# A nanobody against a ChrR-like cupin

This site on a ChrR-like cupin domain-containing protein poses a mixed chemical problem. Nonpolar side chains on its strands lie beside loops bearing prolines, acidic groups and exposed backbone. A binder has to cover the greasy surface while leaving the polar groups with partners or access to water.

Target sequence: MERIFRAYEELEFAPLAEGSPVQASLLWGNPETGPAAVFVKFPEGFVEPFHSHSSTYHAVVIRGSFSSKTPDDESSGHDVYGPGSTIVQPGGQIHAELNASDGEAVALVVFDGPVDFVPAD

Starting nanobody sequence: EVQLVESGGGLVQPGGSLTLSCAASGFTSPFLQDAWYRQAPGKKRELVAAISRGGITIYMDSVKGRFTISRDNAKNSVYLQMNSLRAEDTAVYYCARITAFGADYVSWGQGTLVTVSS

Folding the sequences together gives this model.
């Protein structure tokens, strides 16, 4: 394993799909097999639909702010979490994140296994 | 430009089988996964099955054990093998690409009609 330095400004963000407003930069690992660490960049106003992942992830807010809610907790989604804030999102648990910033928001997301998306609607 | 082209739909009797194919072209990413959705008349489009780049599969409960999703990464193609078809499987089936983070973008094909009728 080699020592690697990369300034944030050197990271290459690419759309998740053609026309997607959400971008990602793979930092290390392999999203197909896991584990993988990714910066995810959400545009202003972005709101996720409810979903889950097969793998647990740990995340840290890097820029901007987020709110997070679950369908079973009517009190969720009130708080706004800025840079340095953390979340542990268990695999199989339905959730939705929201960009609560006036601008782009970025989180470091570290999946402990393969990366997938399980729609809950 | 991403293009998704479905094929393999048709008329089939209850208990029969069909294989749907989806040929994709354009952008690929380790953060995309492929899915089949369906829409019956008067209903919302619903997820039938999805497959991640790493081969993790998800099925709606009513199709588990009857349908199998698979992917050929070299051909950029996704398939849905449908067995033991029932009248309630009648719908337009759509191939879709969804993102691994929040489903903020979905690409759709034109759809292929599956009719299950005596």
């Amino acid at each position: 394993m080699e020592r690697i330095f990369r300034a944030y400004e050197e990271l290459e963000f690419a759309p998740l799909a053609e026309g997607s407003p959400v971008q990602a930069s793979l930092l290390w690992g392999n999203p197909e097999t896991g584990p993988a660490a990714v910066f995810v960049k959400f545009p202003e106003g972005f709101v996720e639909p409810f979903h889950s992942h097969s793998s647990t992830y740990h995340a840290v807010v890097i820029r901007g702010s987020f709110s997070s809610k679950t369908p079973d907790d009517e009190s969720s989604g009130h708080d706004v979490y800025g840079p340095g804030s953390t979340i542990v999102q268990p695999g199989g648990q339905i959730h939705a994140e929201l960009n609560a910033s006036d601008g782009e928001a970025v989180a470091l997301v570290v999946f402990d296994g393969p990366v997938d998306f399980v729609p809950a609607d | 430009e991403v293009q998704l082209v479905e094929s393999g739909g048709g008329l089939v009797q209850p208990g029969g089988s069909l294989t749907l194919s989806c040929a994709a072209s354009g952008f690929t990413s380790p953060f995309l996964q492929d899915a089949w959705y369906r829409q019956a008349p008067g209903k919302k489009r619903e997820l039938v099955a999805a497959i991640s780049r790493g081969g993790i599969t998800i099925y709606m409960d009513s199709v588990k054990g009857r349908f199998t999703i698979s992917r050929d990464n070299a051909k950029n193609s996704v398939y849905l093998q449908m067995n033991s078809l029932r009248a309630e499987d009648t719908a337009v089936y759509y191939c879709a690409r969804i993102t691994a983070f929040g489903a903020d973008y979905v690409s759709w094909g034109q759809g292929t009609l599956v009719t299950v009728s005596s």

Every structure and binding outcome here comes from computation, not experiment. Numbering is sequential along each chain, with no antibody scheme, and residues are the binder's unless marked as the target's. Mutations carry forward only when a design beats the running best.

At the start, F31 in CDR1 and F101 in CDR3 meet a nonpolar patch around target L16 and V38. Q33 in CDR1 hydrogen-bonds to the backbone of target F117, and R53 in CDR2 forms a salt bridge with target E32.

## CDR1 and CDR3 around target L16 and F117

Design 1 combines Q33W and D104M, and likely loses on binding to the starting design by a wide margin. Tryptophan replaces the amide that bonds to target F117 with a bulky ring, while methionine removes a charge at the edge of target P21 and F46. The variant has no reliable modelled pose, and neither mutation can be blamed alone.

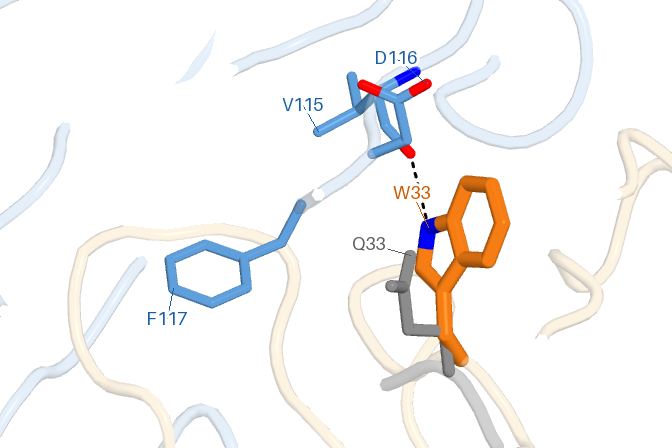
Q33W beside target V115, D116 and F117, with the old side chain gray, the new one orange and target residues blue. Only one of the repeated predictions is pictured each time, with dashes for its possible hydrogen bonds; a bond that most other predictions lack is treated as absent in the text.

When A100T and F101L are applied in design 2, contact with the target should strengthen. A100 only grazes the target, whereas threonine rests against target V115, D116 and F117. Leucine keeps target L16, F111 and V115 but gives up target V38 and V40. Elsewhere, L32 leaves target A17 and I98 leaves target P119. Better filling at 100 or an easier fit at 101 could explain the gain. Both CDR3 mutations carry forward.

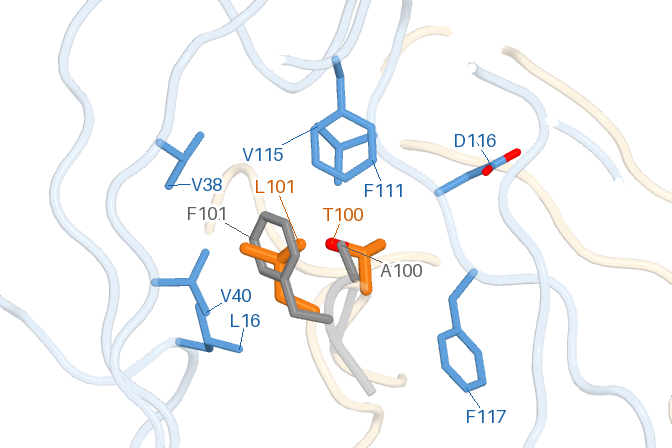
A100T and F101L among target L16, V38, V40, F111 and V115 to F117.

Carrying A103G, design 3 is predicted to bind far more strongly than the running best. Alanine at this CDR3 position presses against target P49 and F117, which glycine hardly reaches. Since less contact does better, the methyl group may crowd the target, or glycine may permit a more suitable backbone turn. G103 joins the running best.

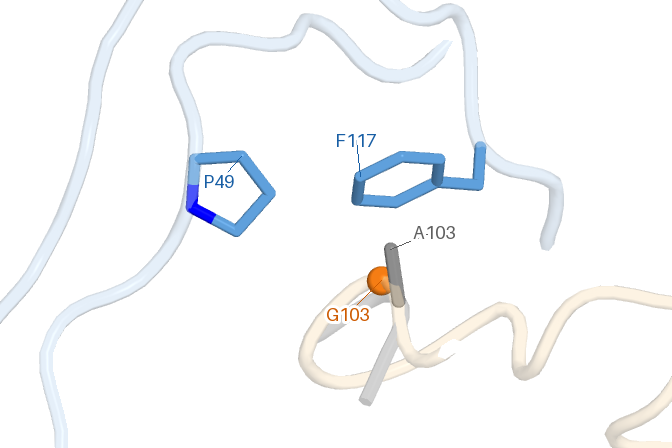
A103G next to target P49 and F117.

Between the running best and design 4, the T99I variant, the better predicted binder is the running best, by far. Isoleucine keeps target L16 and adds target A17, and T100 gains contact with target F117. Meanwhile D104 loses its packing and hydrogen bond with target S20. Extra bulk or the missing hydroxyl may unsettle CDR3, though the contacts do not establish the cause.

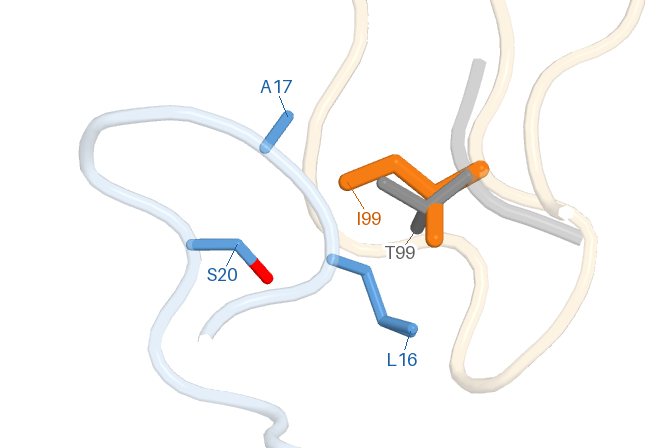
T99I with target L16, A17 and S20.

Against the running best, F31I with I98K, design 5, likely loses heavily on binding. In the running best, F31 spans target L16, P31 and V38, and I98 in CDR3 lies against target F117. The variant cannot be placed with confidence. Removing a broad aromatic face and bringing a charge to a nonpolar contact are both plausible costs.

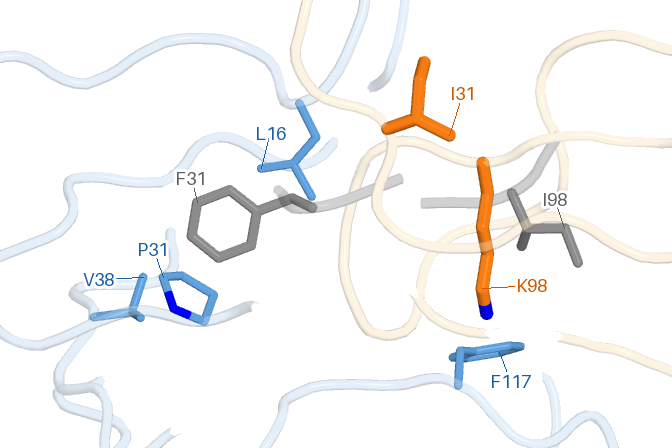
F31I and I98K laid onto the earlier design's pose, near target L16, P31, V38 and F117.

With P30I in design 6, the hold on the target should weaken. Both side chains touch target P31 and E32. S29 even gains a hydrogen bond to the backbone of target L16, and F31 reaches target A24, so the contacts do not explain the loss. Proline's ring may help hold CDR1 in shape.

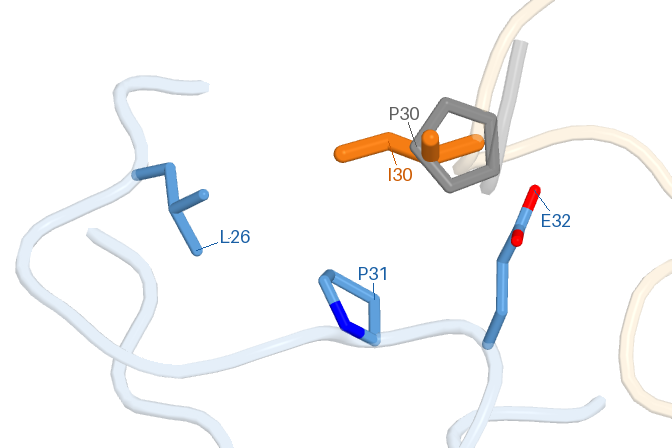
P30I beside target L26, P31 and E32.

## CDR3 and its flanking contacts

Carrying G103R and Y105M, design 7 is expected to bind far more weakly than the running best. The original residues only brush the target, G103 at target P49 and F117, and Y105 at target P119. No dependable pose emerges for the variant. A long, charged arginine plausibly fits badly where even alanine is disfavored, but its effect is not isolated.

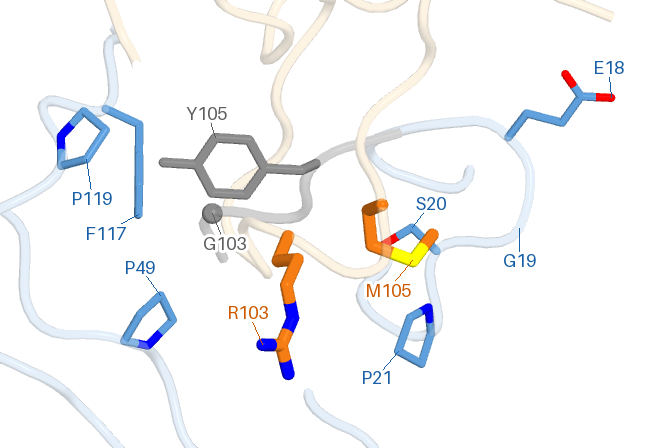
G103R and Y105M with target E18 to P21, P49, F117 and P119.

Design 8 pairs G103W with D104I, and the running best is much the better predicted binder of the two. Tryptophan covers target P49, F117 and P119. Isoleucine lies along target S20, P21 and V22 without aspartate's hydrogen bond, and F31 adds target A24. The result again fits a preference for glycine at 103, although D104I may share the cost.

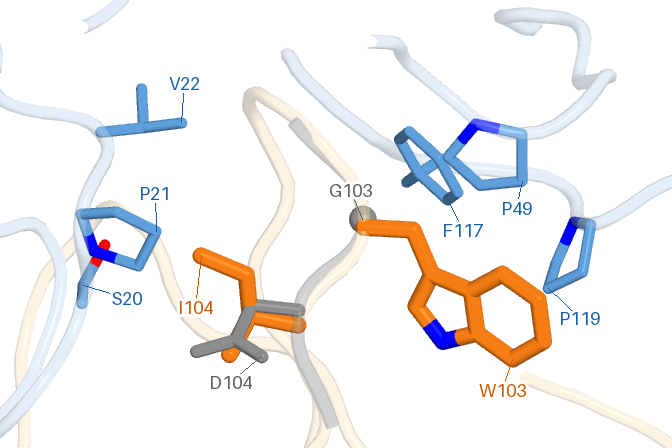
G103W and D104I against target S20, P21, V22, P49, F117 and P119.

Against the running best, L101W in design 9 likely loses a great deal of binding. Leucine here touches target L16 and F111, and tryptophan extends that reach to target V38, V40 and V115. Y105 also replaces V106 against target A17. The large indole may overfill the nonpolar patch and shift CDR3, so touching more residues need not mean fitting better.

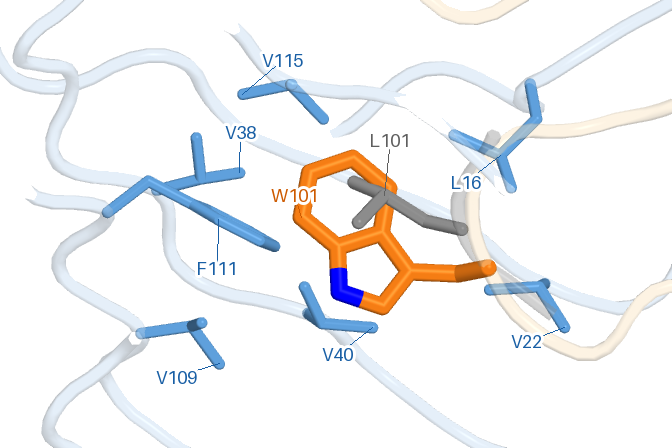
L101W among target L16, V22, V38, V40, V109, F111 and V115.

When I58M and G102N are applied in design 10, binding should weaken. Methionine preserves the CDR2 contact with target V118. Where glycine makes only glancing contact, asparagine meets target V22, F42, F46 and E48 and hydrogen-bonds to the last of these. D104 moves from target S20 to target F46 in its packing, and Y105 takes over target A17 from V106. This CDR3 rearrangement may outweigh the new bond, but a cost from the more flexible methionine is also possible.

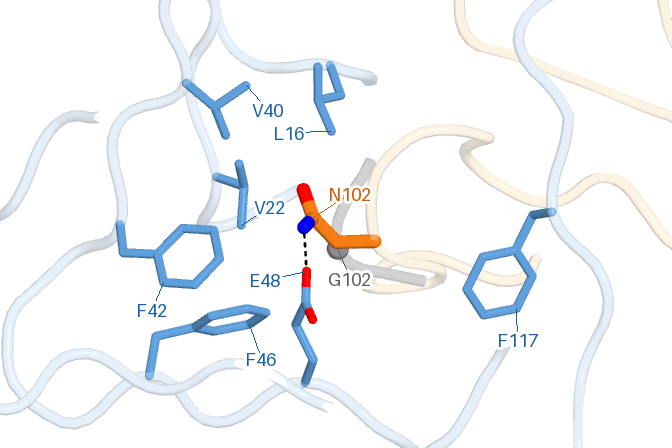
G102N near target V22, F42, F46 and E48.

With F27Y and V106A, design 11 forms a weaker predicted interaction than the running best. Tyrosine in CDR1 stays on target A17, but alanine in CDR3 scarcely reaches that residue, and P30 loses target E32. Shortening valine plausibly costs useful nonpolar contact, though the added hydroxyl at 27 could also matter.

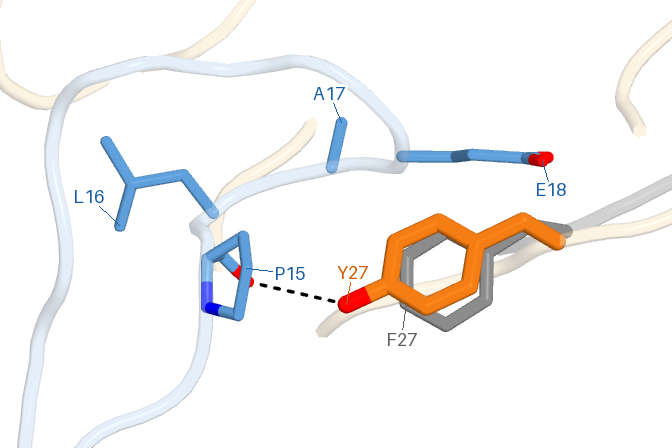
F27Y beside target P15, L16, A17 and E18.

Of the running best and design 12, which carries T99L and Y105M, the running best is expected to bind far better. The mutations replace a threonine lying against target L16 and a tyrosine skimming target P119, and the resulting pose is too uncertain to read. Together with T99I, this suggests that larger nonpolar residues suit position 99 poorly, with the share of Y105M unresolved.

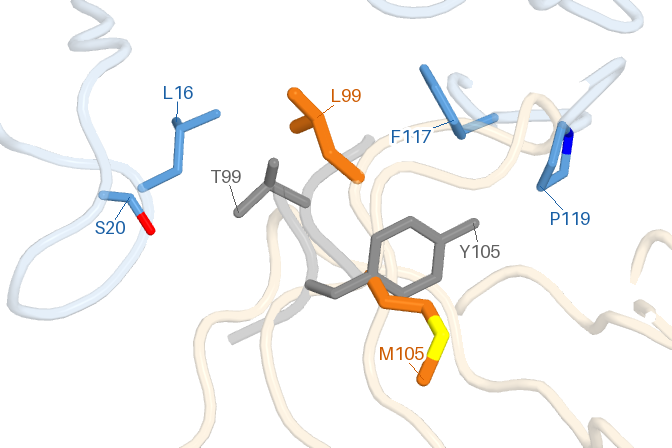
T99L and Y105M laid onto the earlier design's pose, with target L16, S20, F117 and P119.

Design 13, Y105I, likely ties with the running best on binding. Tyrosine's faint contact with target P119 disappears, and D104 stops packing against target S20. The aromatic ring seems to contribute little here. The running best keeps Y105.

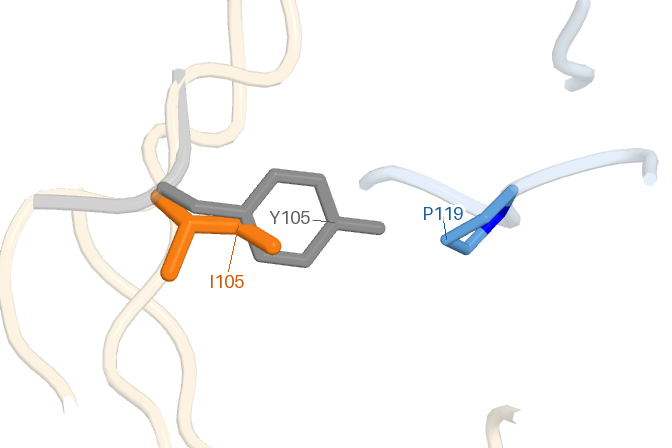
Y105I near target P119.

When D104S is applied in design 14, binding should stay about the same. Aspartate hydrogen-bonds to target S20 and sits against target S20 and P21, while serine only skirts that loop and target F46. The bond may barely repay the cost of stripping water from a carboxylate. Its loss is therefore a doubtful explanation for the T99I result. D104 stays.

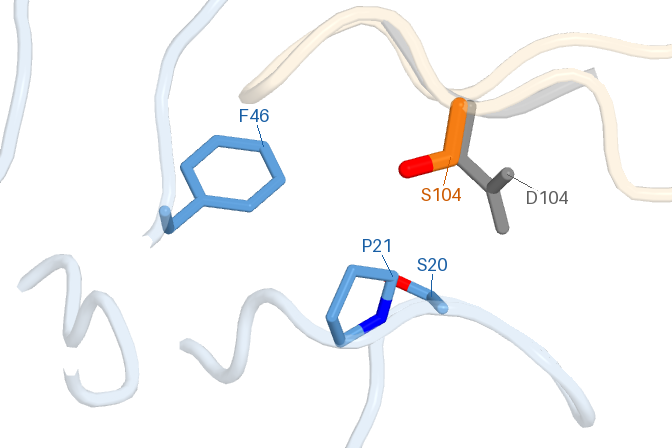
D104S with target S20, P21 and F46.

## CDR2 and CDR3 around target E32 and V115

Carrying G54D, design 15 is predicted to bind far more weakly than the running best. Glycine in CDR2 hardly meets target E32, but aspartate puts a negative charge right against it, making repulsion the likely cause. The wider interface shifts too. Q33 and I58 lose their packing with target F117 and V118 respectively, while F31 gains target A24, and framework Y37 and L47 gain target P119 and V118.

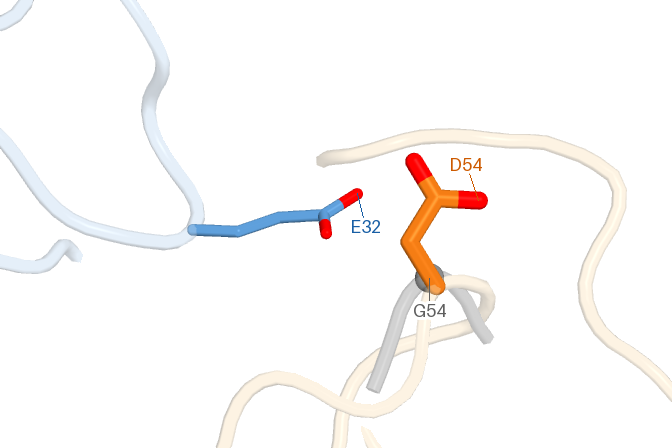
G54D beside target E32, with the old binder laid onto the new pose.

Between the running best and design 16, with G54Y and G103N, the prediction strongly favors the running best. Two glycines acquire side chains, one near target E32 and the other near target P49 and F117. The model finds no convincing placement. Crowding or lost backbone freedom in either loop could be responsible.

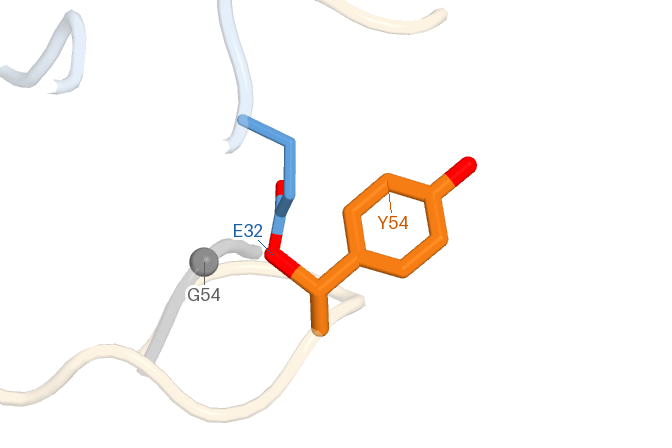
G54Y next to target E32.

Against the running best, S52N with T100V, design 17, likely wins on binding. Serine in CDR2 only grazes target V115 and D116, whereas the longer asparagine hydrogen-bonds to the backbones of target E32 and V115. Valine, similar in shape to threonine, keeps contact with target V115 and D116, and I58 gains target D116. Bridging two target loops is an appealing explanation, but a less polar residue at 100 may also help. Both mutations are kept.

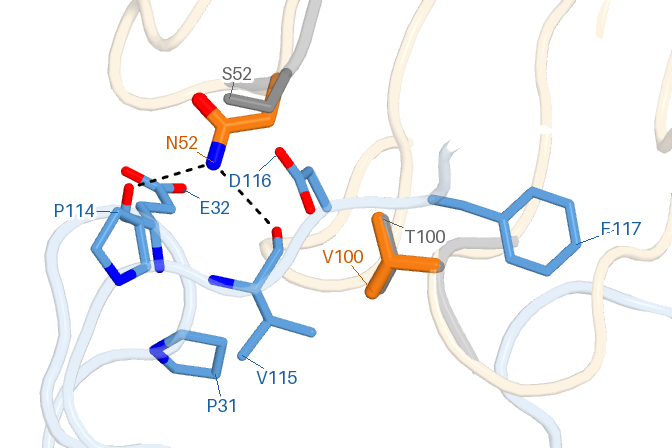
S52N and T100V with target P31, E32 and P114 to F117.

## The interface as a whole

Design 17 is the best overall. It differs from the start by S52N, A100V, F101L and A103G, has a confidently modelled interface, and is predicted to bind far better.

Final sequence: EVQLVESGGGLVQPGGSLTLSCAASGFTSPFLQDAWYRQAPGKKRELVAAINRGGITIYMDSVKGRFTISRDNAKNSVYLQMNSLRAEDTAVYYCARITVLGGDYVSWGQGTLVTVSS

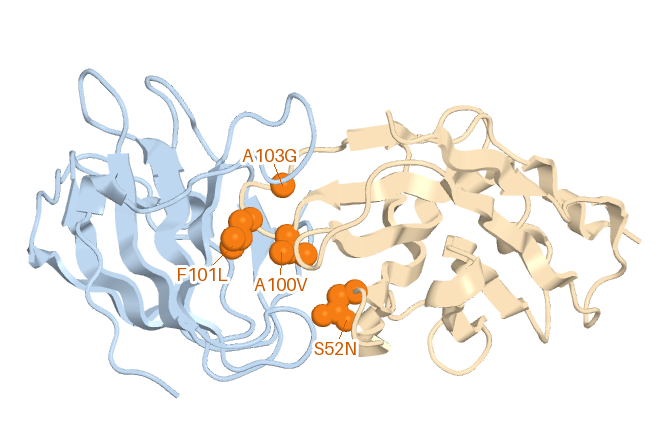
The whole final complex, with the target pale blue, the binder pale orange and side chains that differ from the start as orange spheres.

The predictions favor nonpolar cover of the patch around target L16, supplied by F31 and L101, with leucine preferred to tryptophan at 101. Nearby in CDR3, they favor threonine at 99 and glycine at 103, and the improved designs carry a small branched residue at 100. Proline is preferred to isoleucine at 30. F27 and V106 cover target A17, while L47, I56 and I58 line the target loop from P114 to P119, though none is tested alone.

The favored design meets polar groups with amides at 33 and 52, which bond to target backbone, and with R53, which pairs with target E32. Positions 104 and 105 look more permissive, accepting serine and isoleucine respectively.

The predictions argue against an acid at 54, a larger nonpolar residue at 99, a very bulky ring at 101 and a side chain at 103. Less directly, paired mutations caution against shrinking F31 or V106, replacing Q33 with tryptophan, charging position 98 or enlarging G102.